User: What is the target, and where does the binder sit on it? Here are the sequences.

Target: MSQSEFVYKLLSVCGGISSRWAGHLEFWEGEEAGHYNDMAVIVSYVVDSRVNNATDEFEVIFAIVEDAVNSSIRDTSELAIIGFLEGILLVGSHKGLTSKDFNDWLGVASNKSILELEQYFEGNT

Starting nanobody: QVQLVESGGGLVQAGGSLKVSCAASGRTSSILGMAWFRQAPGKEREFVSGISKVGNLFYADSVKGRFTISRDNTKNTVSLQMDSLKPEDTAVYYCAALVPTRNSRGLVVVDLYWGQGTQVTVSS

Backbone model:
């Protein structure tokens, strides 16, 4: 699974993302945002959805993320871990969330990646 | 279980226009979104444009402002209107449908199902 396929899969299942995505494209008009900047928009949407307890899409969202974490394409697995999983932890922390607020939807590989990220953050404090 | 048939490819001069269409059949009620990807010779398949089940529209930066994705009232046919075509747009254009399933352990698996593709050739 390529990075562009991964980003599209997530966008297609985020039913309320349209206005955020339009603003993102407008901000980058005439330039390529890159997939990490694309992912930041998706992360913001997912975190706000969790804050509002609007989680109906999460089973599908996190299944797509789990598949990307397990991708043999290193750029895609890195985008899933650093772009998405680290992103929801960092952005979520500013909104009073922790990794526990996503546990119901984390697959095995995603959960392992989150535990490794949390250990790294604790080791650098 | 989902079949996709592309049509409308062909040869067009640079600066011209072309419309490709995709009809989905079979178990279409589970489709979460439909998209166009393309593959030029010697390149990887890349995202071009997509439409979600709820009608959200997405475009790759390289085609934004030149291409328009649309869906019919049944939501089983998507079309890609391609204007201001460039030689760089020459590729096989693939229709894709995003479909969730559950495996034998009850875990969700989300895959793209692909059509056979239609050739678009833009001459200089």
């Amino acid at each position: 699974m390529s990075q562009s396929e991964f980003v599209y899969k997530l966008l297609s299942v985020c039913g309320g993302i349209s206005s955020r995505w339009a603003g993102h494209l407008e901000f980058w008009e005439g330039e390529e945002a890159g997939h990490y900047n694309d992912m930041a928009v998706i992360v913001s949407y997912v975190v706000d959805s969790r804050v509002n307890n609007a989680t109906d899409e999460f089973e599908v969202i996190f299944a797509i993320v789990e598949d990307a974490v397990n991708s043999s394409i290193r750029d895609t697995s890195e985008l899933a871990i650093i772009g998405f999983l680290e992103g929801i932890l960092l952005v979520g922390s500013h909104k009073g969330l922790t990794s526990k607020d996503f546990n119901d939807w984390l697959g095995v590989a995603s959960n392992k990646s989150i535990l490794e990220l949390e250990q790294y953050f604790e080791g650098n404090t | 279980q989902v079949q996709l048939v592309e049509s409308g490819g062909g040869l067009v001069q640079a600066g011209g226009s072309l419309k490709v269409s995709c009809a989905a059949s079979g178990r279409t009620s589970s489709i979460l979104g439909m998209a166009w990807f393309r593959q030029a010779p010697g390149k990887e398949r890349e995202f071009v444009s997509g439409i979600s089940k709820v009608g959200n529209l997405f475009y790759a930066d390289s085609v934004k402002g030149r291409f328009t994705i649309s869906r019919d009232n049944t939501k089983n046919t998507v079309s890609l209107q391609m204007d201001s075509l460039k030689p760089e747009d020459t590729a096989v254009y693939y229709c894709a449908a995003l479909v969730p399933t559950r495996n034998s352990r009850g875990l969700v698996v989300v895959d793209l199902y692909w059509g056979q593709g239609t050739q678009v050739t833009v001459s200089s």

Expert: The target is a DUF7674 domain-containing protein from Zooshikella ganghwensis. Its site is mostly helical. Target Glu5, Tyr8, Lys9 and Ser12 face the nanobody's CDR loops and framework, target Ser18 and Trp21 meet CDR2, and target Glu59, Ala63 and Ile64 meet CDR3. Numbering runs sequentially along each chain and follows no antibody scheme. All structures and binding effects here are computed, not measured.

User: What happens with the binder replacements G50P and S52N?

Expert: In CDR2, Gly50 only grazes target Tyr8, and Ser52 rests on target Ser12. The design is predicted to bind far more weakly than the start, which remains the running best. Pro50 packs against target Tyr8 and Asn52 stays on target Ser12, but binder Met34 loses its backbone hydrogen bond to that tyrosine, and two framework residues lose contacts. Proline may distort the strand, though either replacement could be responsible.

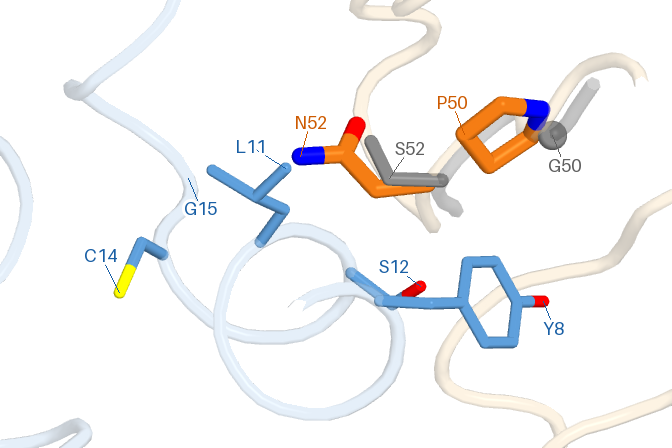
G50P and S52N near target Tyr8 and Ser12, with old side chains gray, new ones orange and target residues blue. Throughout, dashed lines are the polar contacts of just the one model drawn; the discussion ignores those that don't recur across predictions.

User: What about F58R?

Expert: Phe58, in CDR2, lies against target Leu11, Ile17 and Trp21. Computed binding goes down sharply. No reliable pose emerges, so the new contacts are unknown, but a charged side chain probably suits this hydrophobic patch poorly.

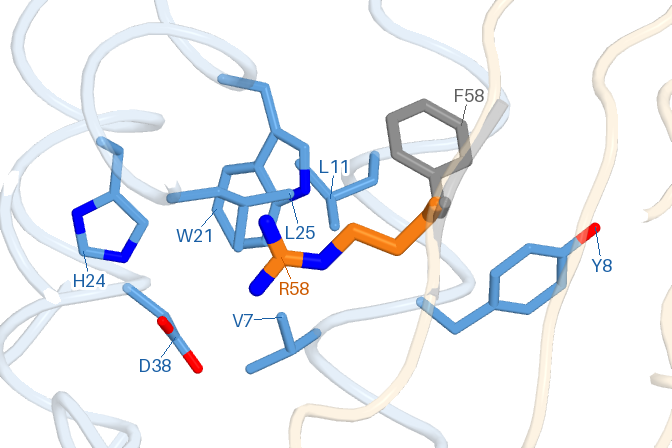
F58R overlaid on the earlier pose, near target Tyr8, Leu11 and Trp21.

User: And F58L?

Expert: This takes the same ring away from target Leu11, Ile17 and Trp21. The design outperforms the start in silico and becomes the running best. The pose shifts, placing Leu58 against target Ser4, Val7 and Tyr8. Binder Ile51 gains a backbone hydrogen bond to target Tyr8, while binder Asn56 gives up its bond to target Gly15 and reaches target Trp21. A smaller side chain that is still hydrophobic seems to let CDR2 settle more snugly.

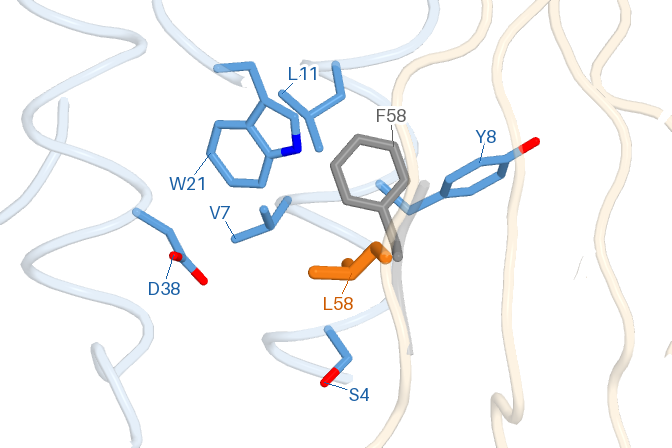
F58L near target Ser4, Val7 and Tyr8, with the old binder overlaid on the new pose.

User: How do I51F and R102E fare together?

Expert: The backbone of Ile51 bonds to target Tyr8, and Arg102 in CDR3 forms a salt bridge with target Glu59. This design scores far below the running best. Phe51 keeps the backbone bond, but Glu102 finds no lasting partner, and binder Val108 leaves target Glu59. Putting a negative charge near that glutamate is a likely cost, although the bulkier Phe51 may contribute.

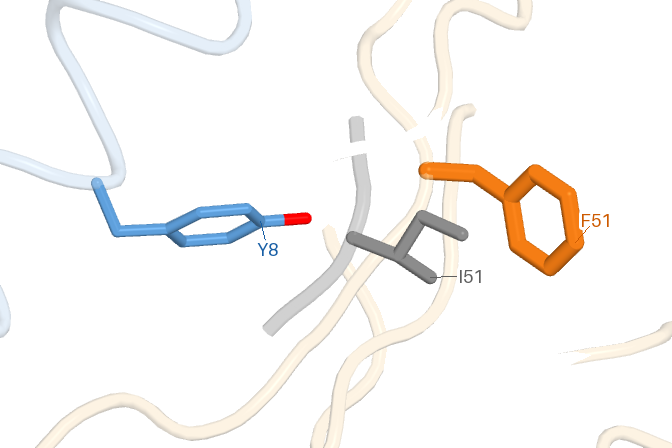
I51F beside target Tyr8.

User: What do N56H and V110W do?

Expert: Asn56 hydrogen-bonds to target Ser18 and packs against it and target Trp21, while Val110 in CDR3 touches target Ile64. Predicted binding is greatly reduced. The complex cannot be modelled with confidence, so contacts offer no explanation. Either larger ring might crowd its site.

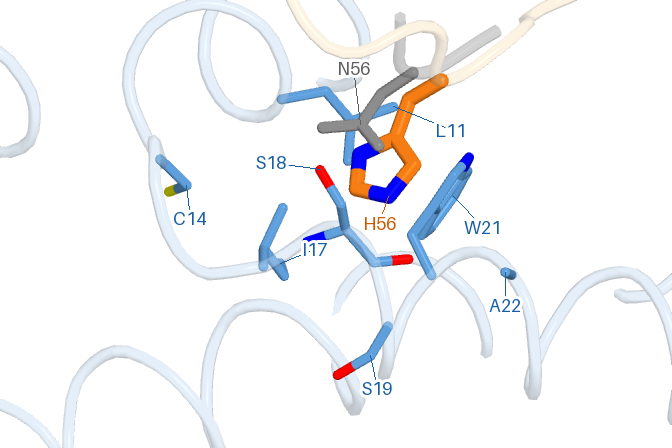
N56H overlaid on the earlier pose, near target Ser18 and Trp21.

User: What about I51V with V108R?

Expert: Ile51 meets target Tyr8 through its backbone, and Val108 in CDR3 covers target Glu59, Val60 and Ala63. The design underperforms the running best in silico. Val51 retains the backbone bond. Arg108 makes a salt bridge and a backbone hydrogen bond with target Glu59, but no longer covers the two nonpolar residues, and binder Arg102 loses its own bridge. The new arginine may simply displace the old one while sacrificing hydrophobic packing.

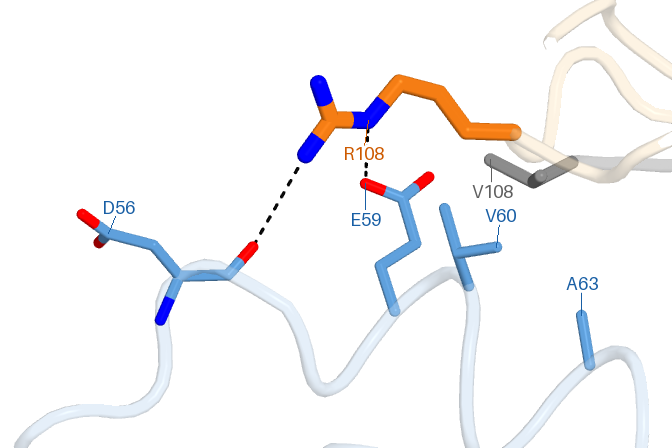
V108R near target Glu59, Val60 and Ala63.

User: And G50I with N56F?

Expert: Gly50 scarcely reaches target Tyr8, and Asn56 sits on target Ser18 and Trp21. The pair is predicted to bind much more weakly. In a shifted pose, Ile50 presses on target Tyr8 and Phe56 on target Leu11 and Trp21. The hydrogen bond to target Ser18 disappears, and binder Met34 and Ala35 lose their hold on target Tyr8. As with proline, filling position 50 may push CDR1 off the tyrosine, though neither design isolates that effect.

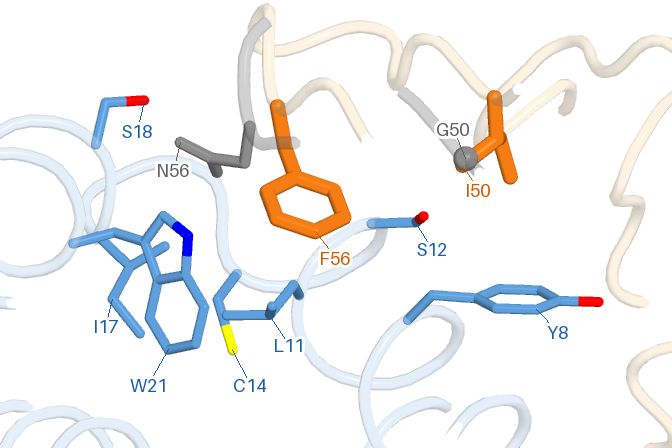
G50I and N56F near target Tyr8, Leu11, Ser18 and Trp21.

User: What comes of L32V and G106E?

Expert: Leu32 in CDR1 brushes target Ser12 and Val13, while Gly106 in CDR3 has no consistent contact. Predicted binding is essentially unchanged, so neither is carried forward. Val32 packs against target Ser12 and CDR3 picks up some packing, but Glu106 stays unengaged. These adjustments apparently add little overall.

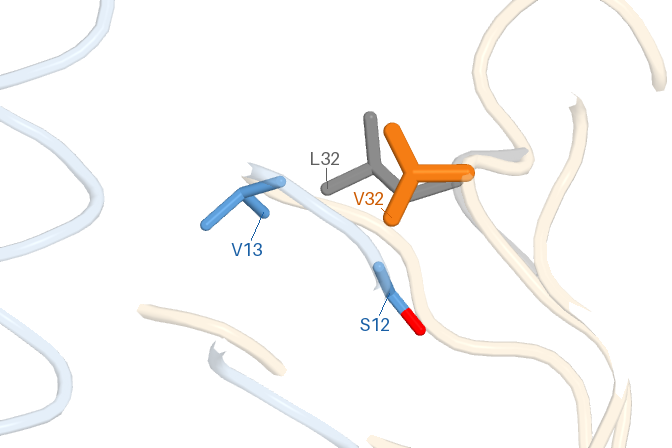
L32V beside target Ser12 and Val13.

User: How about A35P and N56R?

Expert: Ala35 in CDR1 touches target Tyr8, and Asn56 bonds to target Ser18 beside target Trp21. Computed binding goes down steeply. Pro35 still touches the tyrosine, and Arg56 lies on target Leu11 and Trp21 with a salt bridge to target Asp38. However, the backbone bonds from binder Ile51 to target Tyr8 and from binder Leu57 to target Trp21 both break. The new bridge probably cannot make up for a disturbed backbone fit.

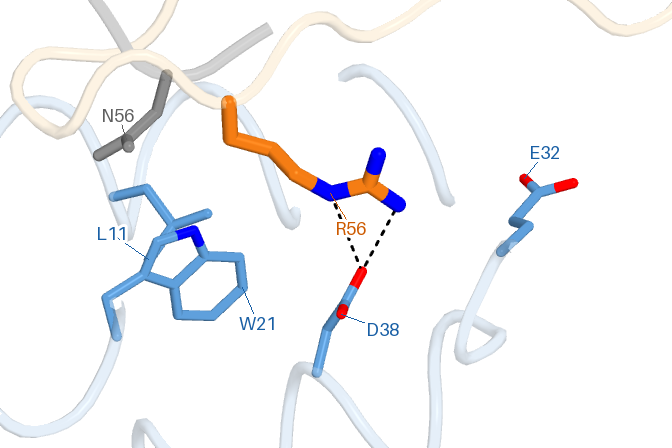
N56R near target Trp21 and Asp38, with the old binder overlaid on the new pose.

User: What does R102H do alone?

Expert: Arg102 pairs with the charge of target Glu59. The design scores below the running best. His102 makes no stable contact with the target. Histidine is shorter and mostly neutral, so this single replacement suggests that arginine's reach and positive charge matter, in keeping with the Glu102 design.

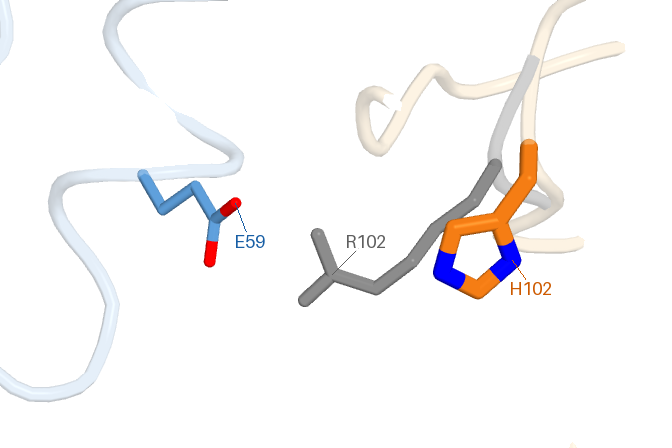
R102H near target Glu59.

User: And L32P with L57I?

Expert: Leu32 lightly touches target Ser12 and Val13, and the backbone of Leu57 in CDR2 bonds to target Trp21. Predicted binding is improved, and both join F58L in the running best. Pro32 packs against target Val13, and Ile57 keeps the backbone bond. Binder Gly33 gains a backbone bond to target Tyr8 as binder Ile51 loses one, and binder Pro100 meets target Val60. Proline may hold CDR1 in a useful shape, but its share cannot be separated from that of Ile57.

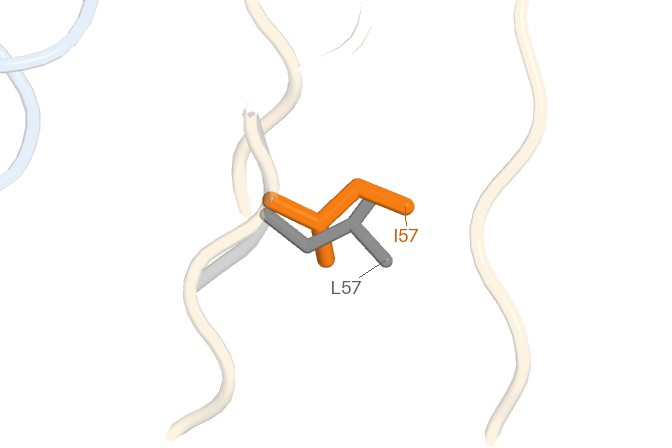
L57I, with no target residue close enough to be drawn.

User: What happens with M34A and V54T?

Expert: Met34 bonds to target Tyr8 through its backbone, and Val54 in CDR2 skims target Gly15 and Ser18. This design is predicted to bind more weakly than the running best. Both new residues keep those contacts, yet binder Gly33 loses its bond to target Tyr8 and binder Pro100 leaves target Val60. The cause may be indirect, perhaps because the methionine side chain supports CDR1 from within the nanobody.

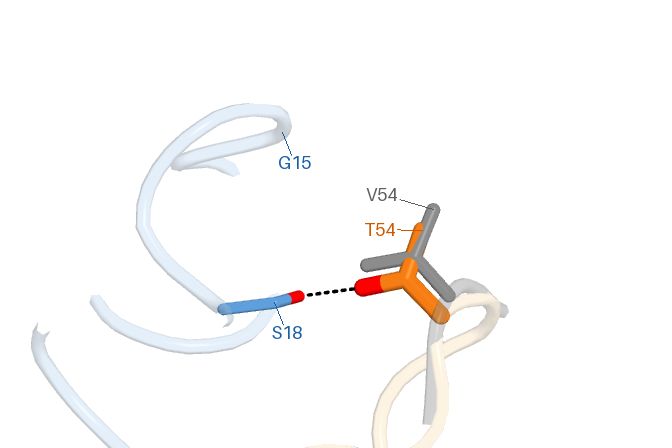
V54T near target Gly15 and Ser18.

User: What about G33Y?

Expert: Gly33 offers a backbone hydrogen bond to target Tyr8. The design underperforms in silico by a wide margin. Its pose is too uncertain to assign contacts. A large ring plausibly cannot fit where the loop passes so close to the target helix.

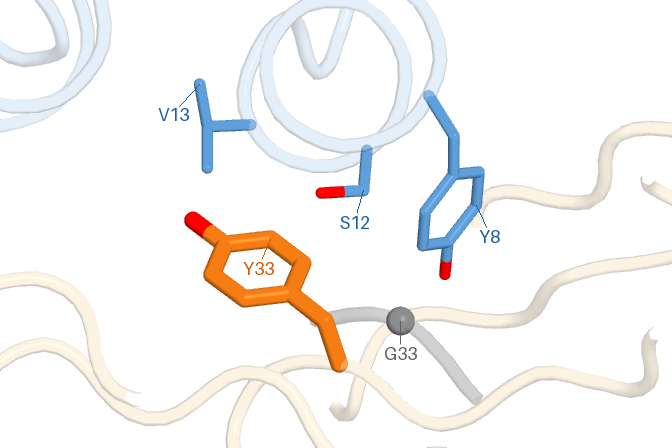
G33Y near target Tyr8, Ser12 and Val13.

User: How does L58Q fare?

Expert: In the running best, Leu58 nestles against target Val7, Tyr8 and Trp21. Predicted binding is reduced. Gln58 keeps the first two contacts but misses the tryptophan. Hydrogen bonds from binder Asn56 to target Ser18 and binder Gly33 to target Tyr8 also go, although binder Tyr59 gains a backbone bond to target Ser4. A polar amide seems a poorer match for this greasy patch.

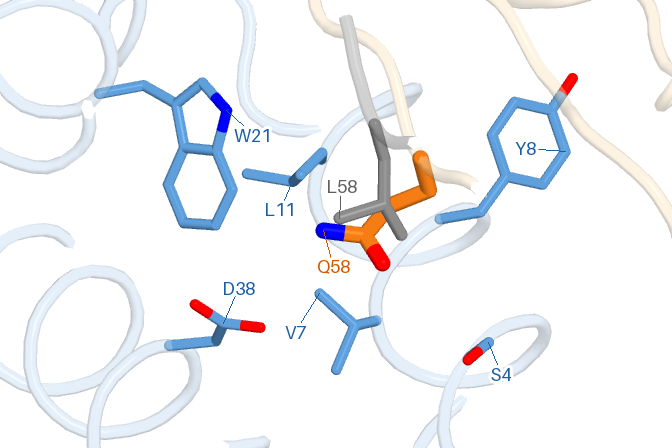
L58Q near target Val7, Tyr8 and Trp21.

User: And L98E?

Expert: Leu98 in CDR3 lies along target Lys9. The design scores far below the running best. Glu98 still touches the lysine and hydrogen-bonds to target Ser12, but forms no salt bridge, and binder Asn56 and Leu112 lose some packing. The likely cost is partly burying a carboxylate without pairing its charge.

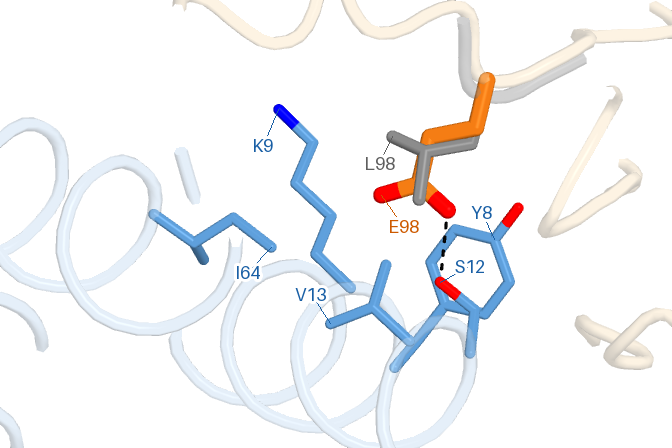
L98E near target Tyr8, Lys9 and Ser12.

User: What do P100V and L112D do?

Expert: Both are in CDR3, with Pro100 against target Val60 and Leu112 against target Glu5 and Lys9. The design is predicted to bind more tightly and becomes the running best. Val100 stays on target Val60, while Asp112 forms a salt bridge with target Lys9 despite lying near the like charge of target Glu5. Binder Pro32 also reaches target Ser12. The bridge may outweigh the repulsion, or removing proline may relax the loop.

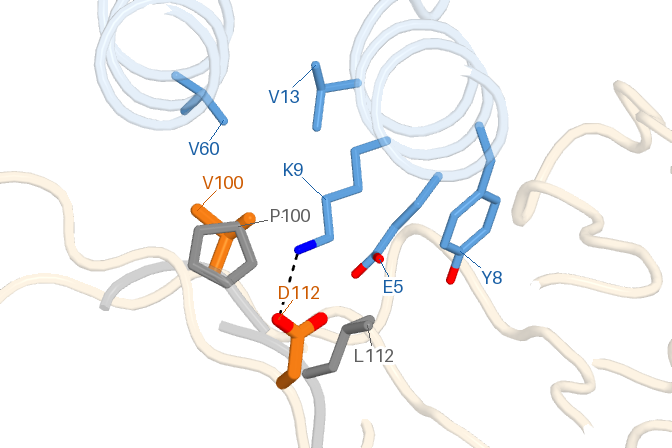
P100V and L112D near target Glu5, Lys9 and Val60.

User: What about I57V?

Expert: Ile57 hydrogen-bonds to target Trp21 through its backbone. Computed binding stays about level, and the running best keeps isoleucine. Val57 makes the same bond, which presumably does not depend on the missing methyl group.

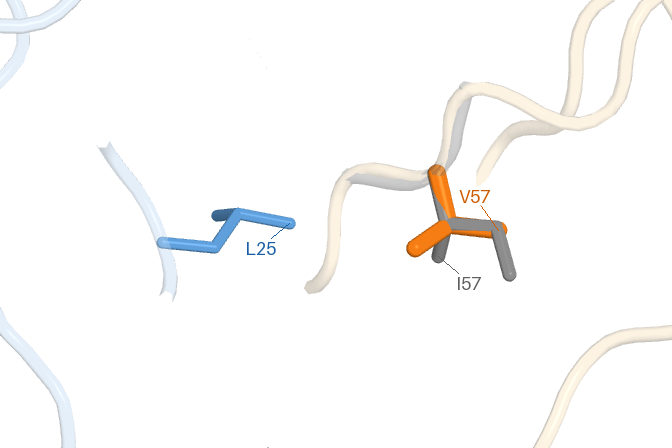
I57V near target Leu25.

User: And G33A with L58S?

Expert: Gly33 bonds to target Tyr8, and Leu58 now contacts target Ser4, Val7, Tyr8 and Trp21. Predicted binding is strongly reduced. Ala33 packs against target Tyr8 and Ser12, but neither it nor binder Met34 makes a backbone bond to the tyrosine. Ser58 touches only target Tyr8, and binder Pro32 loses its packing. Crowding at 33 and lost hydrophobic surface at 58 could both contribute, as the single replacements there suggest.

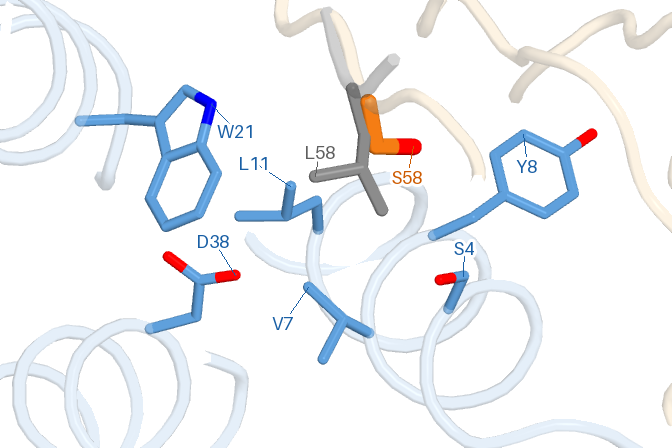
L58S near target Ser4, Val7, Tyr8 and Trp21.

User: Which design is the best overall?

Expert: It carries L32P, L57I, F58L, P100V and L112D. It is predicted to bind far more tightly than the start, with a confidently modelled interface.

Final nanobody: QVQLVESGGGLVQAGGSLKVSCAASGRTSSIPGMAWFRQAPGKEREFVSGISKVGNILYADSVKGRFTISRDNTKNTVSLQMDSLKPEDTAVYYCAALVVTRNSRGLVVVDDYWGQGTQVTVSS

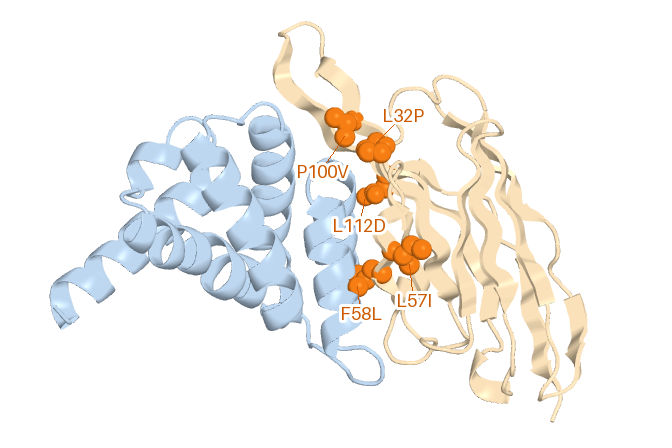
The whole final complex, with the target pale blue, the binder pale orange and side chains that differ from the start as orange spheres.

User: What does this target want from a binder?

Expert: The predictions favor a close fit around target Tyr8, with backbone hydrogen bonds from binder Gly33 and Met34 and packing from binder Ala35, Phe47 and Leu58. At binder position 58 they favor a medium hydrophobic side chain over an aromatic, polar or charged one, and at 98, leucine over glutamate. They also favor binder Arg102 opposite target Glu59.

Less certainly, because these come from paired replacements, they favor the binder's Pro32 against target Val13, its Asn56 bonded to target Ser18 and its Asp112 paired with target Lys9. The same caution applies to glycine at binder position 50 and compact valines at 100, 108 and 110, facing target Val60 and Ile64.

The predictions argue against bulk at binder positions 33 and 50, large side chains at 56, an unpaired charge at 98, and new salt bridges that come at the expense of existing packing or backbone hydrogen bonds.